The target was a sigma-70 family RNA polymerase sigma factor from Lachnospiraceae, possibly a single domain of it.

Target sequence: MGNNKEIQRQQYNRTVTMLKQYRDAQFFIQHTTDEESRQRTEAAVQHITAALEEIQRRRQQAEREEEYTALHMYYMQGYTYEQIEKELNTGKDTPRRWITAAVKELAVMVYGIE

Starting binder, a 66-residue minibinder: MKEEEIKRIAEVAQRLKDAADEQEEEDEYGDDEAVVSPEDREQLRSWANQLLKRIEELKKEIKENQ

Folding the sequences together gives this model.
């Protein structure tokens, strides 16, 4: 049984780490000469990419596309929460809540228990 | 030519090293969700080191072609 909350926290933290390094991981894949590292990194990036696409589809289908836009602005474009609040015309702390929820969902897709 | 590629590789390698070394204070605000695990630090350092090796190979290729 163990510490299920601790496992979820570790999965969440690992997801955040990969999202922050997503573009640099793609760069690494193109430039490394270590085939094992490339294959492992490609597999990890593909998992994140597929999960991001699924999150986008879920948000679009629920007519909440702005939540995915916020996730993309924050992790892929480097916007701050305040900039996202202004750009998307949201309430205070709304982008942080949207992004955190999306990352938790993403963590389950990428690292979830079989 | 290859000199621009070396600069880009060095920039990414440095970013990866900075990410591996700096995570303990990334969010002083108290957001425990941003903590980088020891395993992920090792991965980031390994990526950076591999890119640095690639830079050395490219520099040798440039030198040998001159």
């Amino acid at each position: 049984m163990g510490n299920n909350k601790e496992i979820q926290r570790q999965q969440y933290n690992r997801t955040v780490t990969m999202l922050k390094q997503y573009r640099d991981a793609q760069f690494f894949i193109q430039h490394t000469t270590d085939e094992e590292s490339r294959q492992r990194t490609e597999a990890a990036v593909q998992h994140i990419t597929a999960a991001l696409e699924e999150i986008q589809r879920r948000r679009q289908q629920a007519e909440r596309e702005e939540e995915y836009t916020a996730l993309h602005m924050y992790y892929m474009q480097g916007y701050t929460y305040e900039q996202i609040e202004k750009e998307l015309n949201t309430g205070k702390d709304t982008p942080r809540r949207w992004i955190t929820a999306a990352v938790k969902e993403l963590a389950v897709m990428v690292y979830g228990i079989e | 030519m290859k000199e621009e590629e070396i600069k880009r590789i060095a920039e990414v390698a440095q970013r990866l090293k900075d990410a591996a070394d700096e995570q303990e204070e990334e969010d002083e605000y108290g957001d425990d969700e941003a903590v980088v695990s020891p395993e992920d630090r090792e991965q980031l350092r390994s990526w950076a080191n591999q890119l640095l090796k690639r830079i050395e190979e490219l520099k040798k290729e440039i030198k040998e072609n001159q």

The site was largely helical. Target F27, F28 and H31 formed an aromatic patch, with polar R14, T17, Q21 and D24 preceding it along the chain. The binder met this surface with two helices joined by a long loop.

All structures and binding outcomes here are predictions, with no experimental measurements behind them. Each variant was built on, and compared with, the best design so far, called the incumbent. Substitutions are always in the binder.

## Variant 1

The substitutions were V to I at position 12, E to D at 26 and D to E at 40. V12 had rested against target D24 and F27, D40 had formed a salt bridge with target R14, and loop residue E26 had no steady contact.

The predicted effect on target engagement was a large reduction, and no reliable pose emerged. Each change preserved side-chain chemistry, so even small differences in length may have mattered.

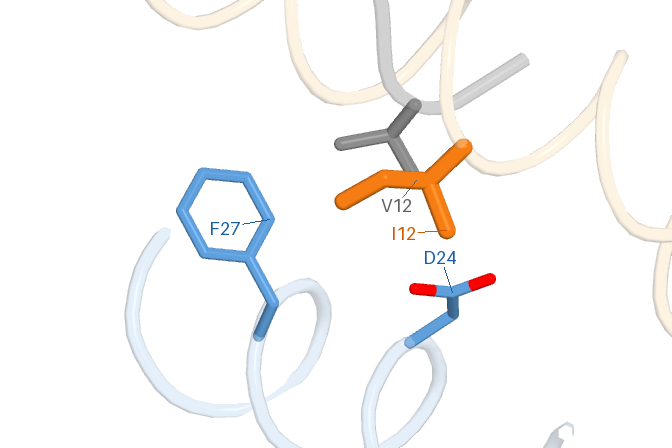
V to I at position 12 beside target D24 and F27, with the old side chain gray, the new one orange and target residues blue. Here and below, any dashes link polar atoms that lie close in one sampled model; the text follows the consensus of the predictions, so the two can differ.

## Variant 2

V to I at position 12 returned, with R to W at 8 and V to Q at 36. R8 and V12 had both contacted target F27, while V36 grazed target T17.

Predicted recognition was far poorer than in the incumbent, with no dependable placement. Larger side chains may have crowded target F27.

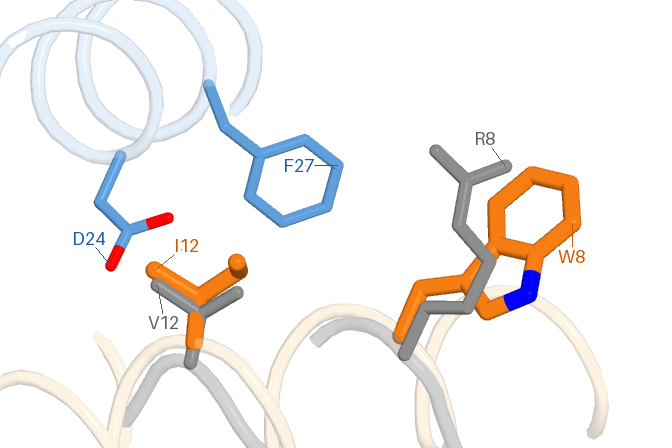
V to I at position 12 and R to W at 8, with target D24 and F27.

## Variant 3

This variant carried I to F at position 9, Y to N at 29 and L to V at 51. I9 had lain against target F27 and H31, and L51 against target F28. Y29 had no regular partner.

With these in place, predicted binding fell sharply and the pose was uncertain. Enlarging one hydrophobic side chain while shortening another plausibly spoiled the fit to the aromatic patch.

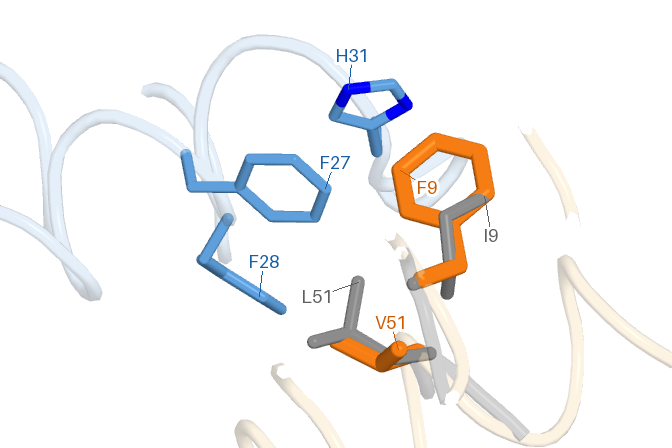
I to F at position 9 and L to V at 51, overlaid on the earlier pose with target F27, F28 and H31.

## Variant 4

Next came R to H at position 15, V to E at 35 and L to I at 51. R15 had formed a salt bridge with target D24, V35 had brushed target N13, and L51 had met target F28.

Putting these into the binder greatly lowered predicted affinity and left no trustworthy pose. Histidine, shorter and mostly neutral, probably could not replace the arginine's salt bridge.

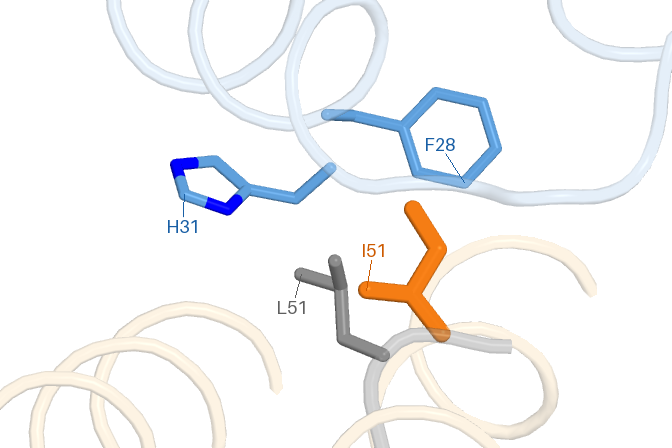
L to I at position 51, overlaid on the earlier pose with target F28 and H31.

## Variant 5

The changes were V to E at position 12, A to V at 19 and V to I at 35. V12 had contacted target D24 and F27, while A19 and V35 skimmed target Q21 and N13, respectively.

So modified, the binder lost much of its predicted affinity. E12 still met target F27 but put a negative charge near target D24, a likely repulsion. The pose shifted: binder L16 and W47 gained contact with target D24, but binder E5 lost its hydrogen bond to target H31.

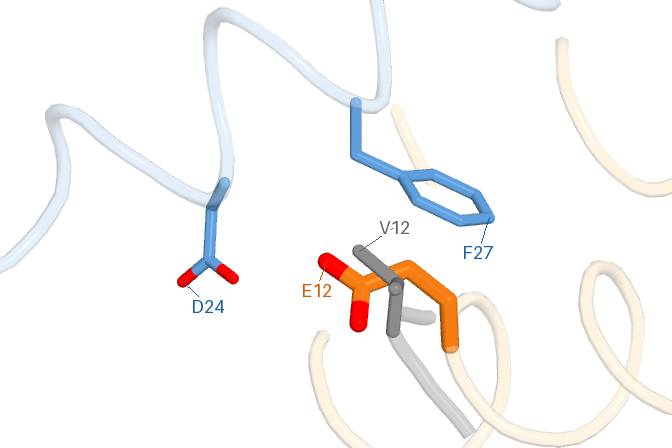
V to E at position 12, with target D24 and F27.

## Variant 6

This variant combined K to L at position 2, R to K at 8 and E to Y at 26. Only R8 had a steady contact, with target F27.

Carrying these, the design was predicted to bind far more weakly, and could not be placed reliably. The original contacts offered little explanation.

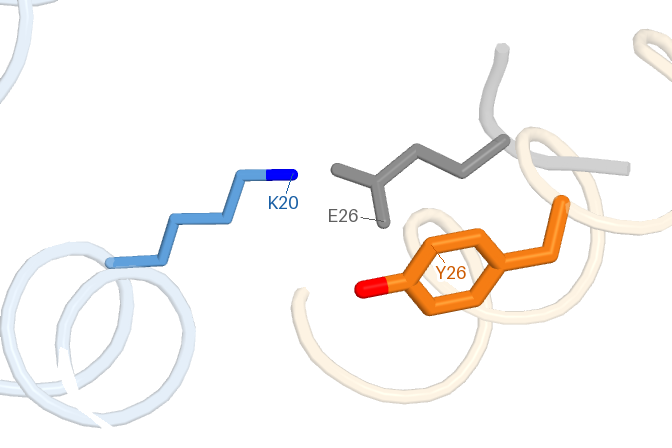
E to Y at position 26, overlaid on the earlier pose with target K20.

## Variant 7

The substitutions were E to F at position 5, E to K at 33 and V to T at 36. E5 had touched and hydrogen-bonded to target H31. V36 had grazed target T17, and E33 had no lasting contact.

The modelled effect was reduced engagement. F5 lay against target H31 but could not supply the hydrogen bond. The pose moved, bringing binder A34 onto target V16 and taking binder I9 off target H31. A weaker hold on that histidine may explain the decline.

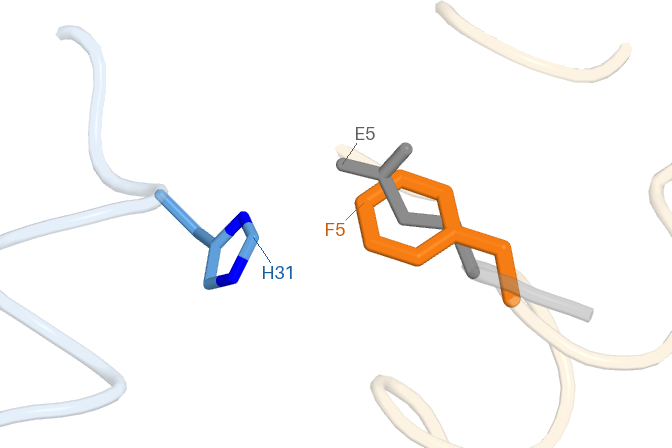
E to F at position 5, with target H31.

## Variant 8

Here the changes were E to R at position 5, L to M at 16 and L to Q at 44. E5 had bonded to target H31, L16 had skimmed target Q21 and D24, and L44 had rested on target Q21.

Computed recognition was much poorer, with no credible pose. Glutamine may have weakened the hydrophobic face of the second helix, while arginine reversed the charge beside target H31.

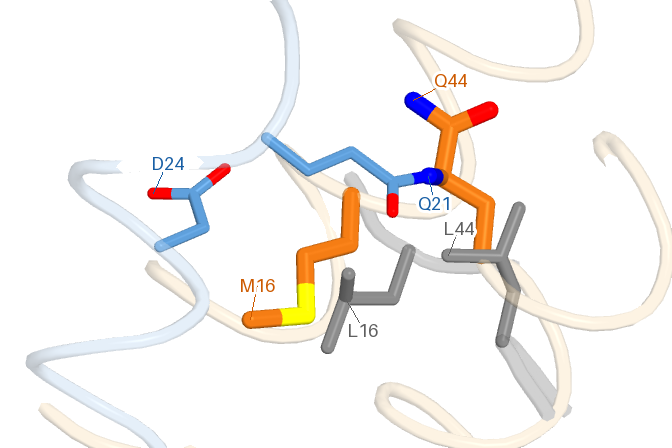
L to Q at position 44 and L to M at 16, with target Q21 and D24.

## Variant 9

E to K at position 33 accompanied L to I at 44 and L to F at 51. The leucines had contacted target Q21 and F28, respectively, while E33 had no steady partner.

With these in place, predicted binding fell. I44 kept target Q21, and F51 spread across target F27, F28 and H31. However, the pose shifted and binder I9 lost target H31. The ring may have displaced existing packing, so broader contact need not mean better fit.

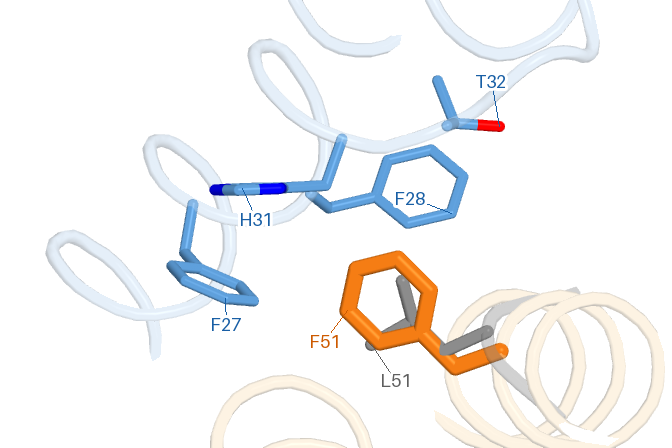
L to F at position 51, with target F27, F28, H31 and T32.

## Variant 10

This variant introduced Y to P at position 29, V to H at 35 and L to Y at 51. L51 had sat against target F28. In the loop, V35 had brushed target N13 and Y29 had no regular contact.

Putting these in cut predicted affinity severely and left the pose unresolved. Tyrosine may have crowded the aromatic patch, or proline may have distorted the loop.

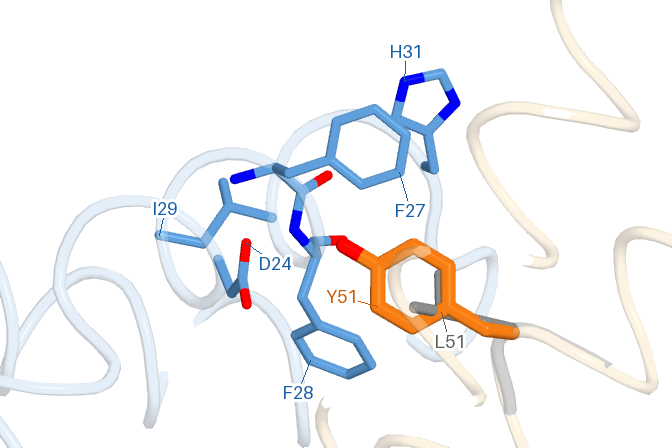
L to Y at position 51, overlaid on the earlier pose with target D24, F27, F28, I29 and H31.

## Variant 11

The changes were V to Y at position 12, D to K at 40 and R to L at 54. V12 had met target D24 and F27, D40 had paired with target R14, and R54 had grazed target H31 and T33.

Through these changes, computed affinity fell steeply, with no reliable pose. Lysine would probably repel target R14, and tyrosine may have overfilled the valine's space.

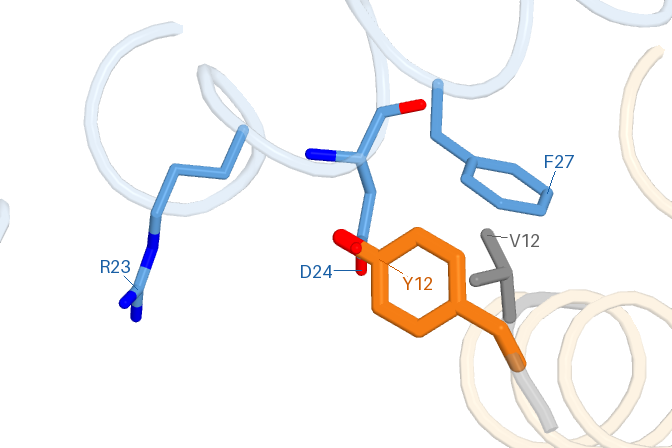
V to Y at position 12, overlaid on the earlier pose with target R23, D24 and F27.

## Variant 12

Three leucines changed: L to W at position 16, L to F at 44 and L to I at 51. L16 had skimmed target Q21 and D24, L44 had contacted target Q21, and L51 target F28.

Carrying these, the design was a much weaker predicted binder, without a settled pose. Two large rings near target Q21 may have competed for room.

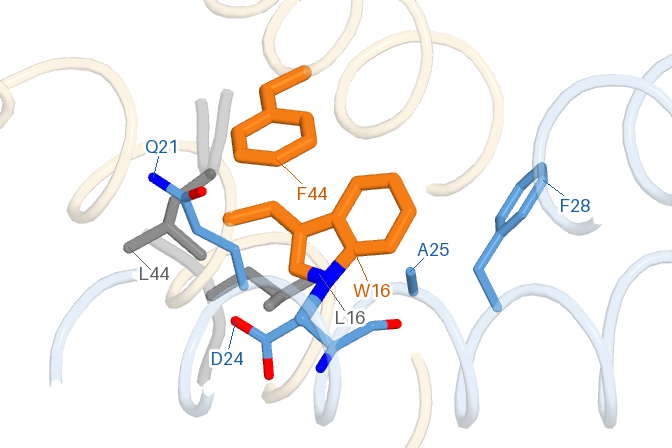
L to W at position 16 and L to F at 44, with target Q21, D24, A25 and F28.

## Variant 13

The substitutions were L to F at position 16, E to I at 25 and Q to H at 50. L16 had only brushed target Q21 and D24, and E25 had no steady contact. Q50 had touched target F28 and hydrogen-bonded to target T32 and S37.

The predicted effect was improved engagement, and this variant became the incumbent. F16 packed against target Q21, D24 and F28, and I25 reached target N13. H50 gave up the hydrogen bonds but lay against target F28, D34 and S37. Binder E28, W47 and R54 gained contacts with target Y12, M18 and T33, respectively. Fuller packing probably helped, though no substitution could be credited alone.

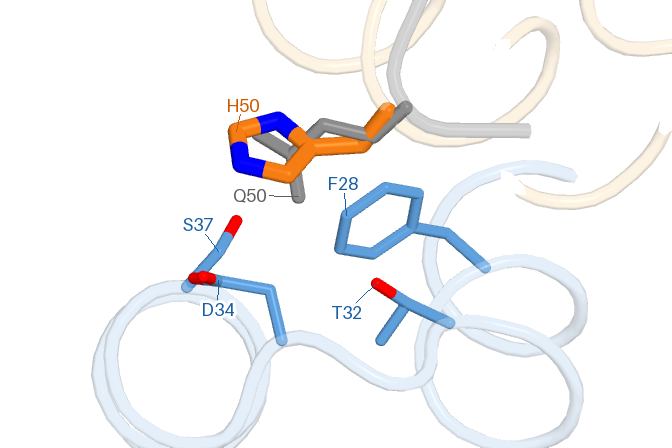
Q to H at position 50, with target F28, T32, D34 and S37.

## Variant 14

The incumbent received R to K at position 8, L to D at 52 and K to A at 63. R8 had leaned on target F27, and the others had no steady target contact.

Predicted recognition was about equal to the incumbent's, so the changes were not kept. K8 still met target F27, presumably because lysine offered a similar hydrocarbon stem. D52 and A63 remained unengaged.

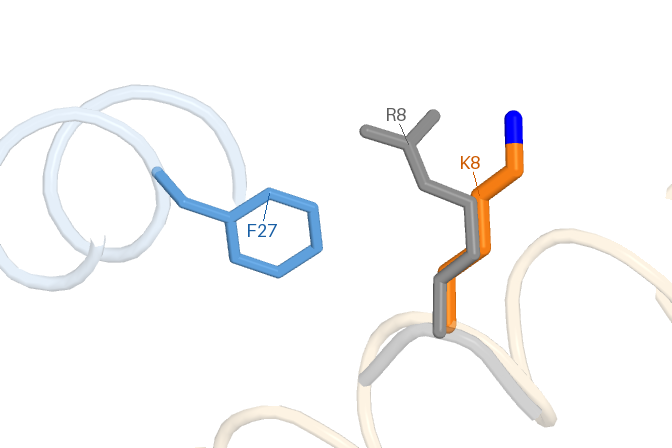
R to K at position 8, with target F27.

## Variant 15

This variant carried F to R at position 16, S to D at 37 and E to P at 39. F16 had packed against target Q21, D24 and F28, while S37 and E39 grazed target R14.

With these in place, modelled binding dropped steeply and no dependable pose remained. Arginine may have been a poor replacement for the ring beside target F28, and proline may have altered the start of the second helix.

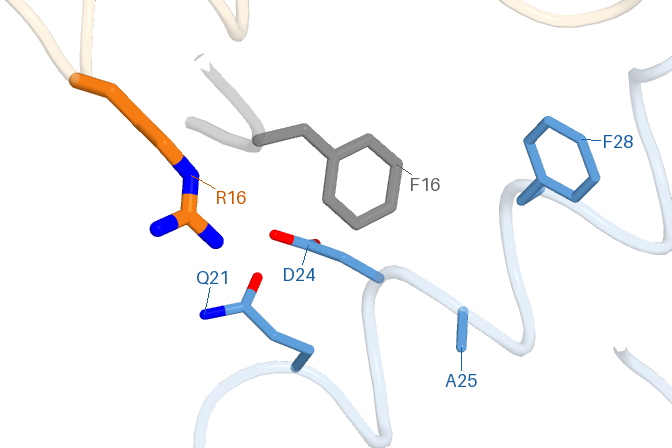
F to R at position 16, overlaid on the earlier pose with target Q21, D24, A25 and F28.

## Variant 16

Next came F to P at position 16, E to A at 26 and D to E at 40. In the incumbent, F16 had met target Q21, D24 and F28, E26 had hydrogen-bonded to target Y74 and Y81, and D40 had paired with target R14.

Putting these in greatly reduced predicted affinity, leaving the pose uncertain. Proline probably disrupted the first helix, and alanine could not bond to the tyrosine hydroxyls.

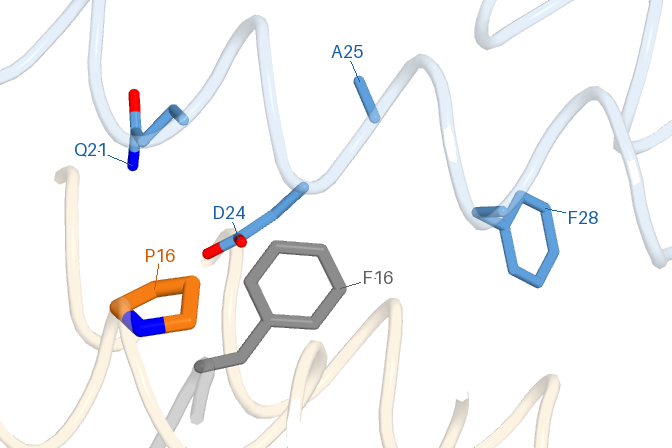
F to P at position 16, with target Q21, D24, A25 and F28.

## Variant 17

The changes were D to S at position 40, W to F at 47 and L to Y at 51. D40 had paired with target R14, and L51 had touched target F28. W47 had contacted target M18, A25, F28 and T41, also hydrogen-bonding to T41.

So modified, the binder had far lower computed affinity and no credible pose. Serine lacked the charge for the salt bridge, and phenylalanine lacked the indole NH and some of its breadth. Either loss could have contributed.

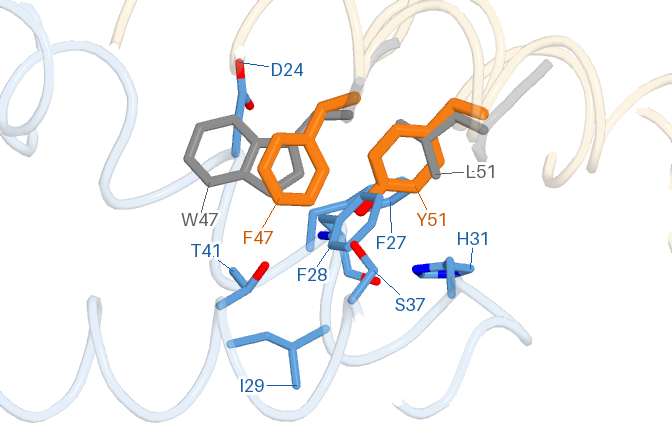
W to F at position 47 and L to Y at 51, overlaid on the earlier pose with target D24, F27, F28, I29, H31, S37 and T41.

## Variant 18

This variant combined R to K at position 8, E to K at 24 and K to A at 63. R8 had contacted target F27, while E24 and K63 had no steady partners.

Carrying these, the design was predicted to bind more strongly and became the incumbent. K8 retained target F27, K24 and A63 made no steady contact, and binder A34 settled against target N13. Variant 14 shared two of these substitutions without improving, which pointed to K24 or to keeping L52. An indirect effect on the loop was possible, but the contacts did not establish a cause.

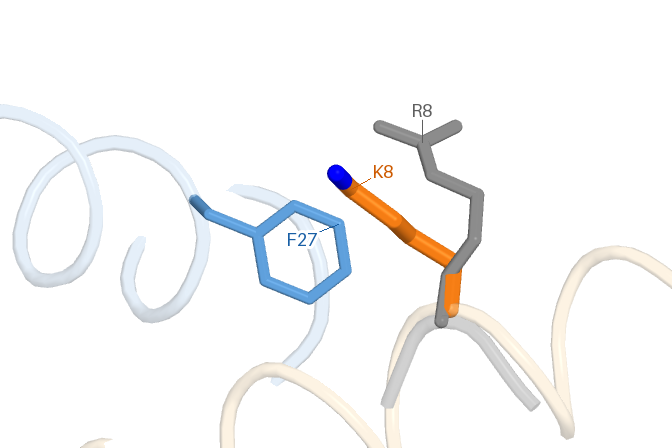
R to K at position 8, with target F27.

## What the target favored

The best design was variant 18, which also retained F16, I25 and H50 from variant 13. It was predicted to bind far better than the starting design, with a confidently modelled interface.

Final binder: MKEEEIKKIAEVAQRFKDAADEQKIEDEYGDDEAVVSPEDREQLRSWANHLLKRIEELKKEIAENQ

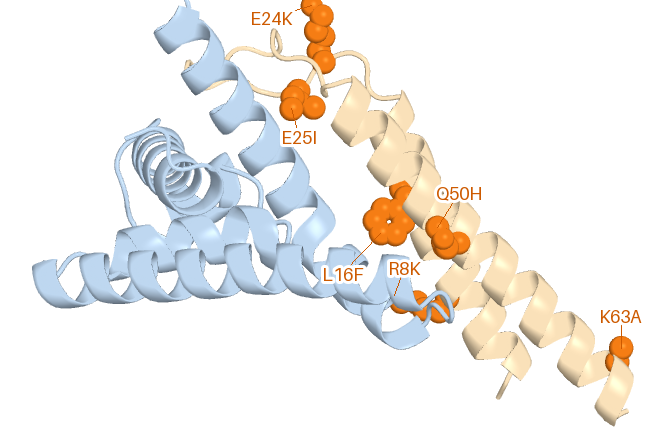
The final complex, with the target pale blue, the binder pale orange and side chains differing from the start as orange spheres.

Because substitutions came in groups, preferences at individual positions remained inferences. The predictions favored surrounding target F28 with binder F16, W47, H50 and L51, with the tryptophan also hydrogen-bonding to target T41. They favored modest aliphatic side chains, binder I9 and V12, against target F27, a long stem such as lysine at position 8, and binder L44 against target Q21.

Around that core, the favored designs kept complementary polar groups: binder R15 opposite target D24, binder D40 opposite target R14, and binder E5 beside target H31. In the final loop, binder E22 paired with target K20, and binder E26 bonded to target Y74 and Y81.

The predictions argued against like charges near target D24 or R14, proline within the first helix, and extra bulk at binder positions 9 and 12. Every variant replacing binder V12, D40, L44 or L51 fared worse, even when the replacement was chemically similar.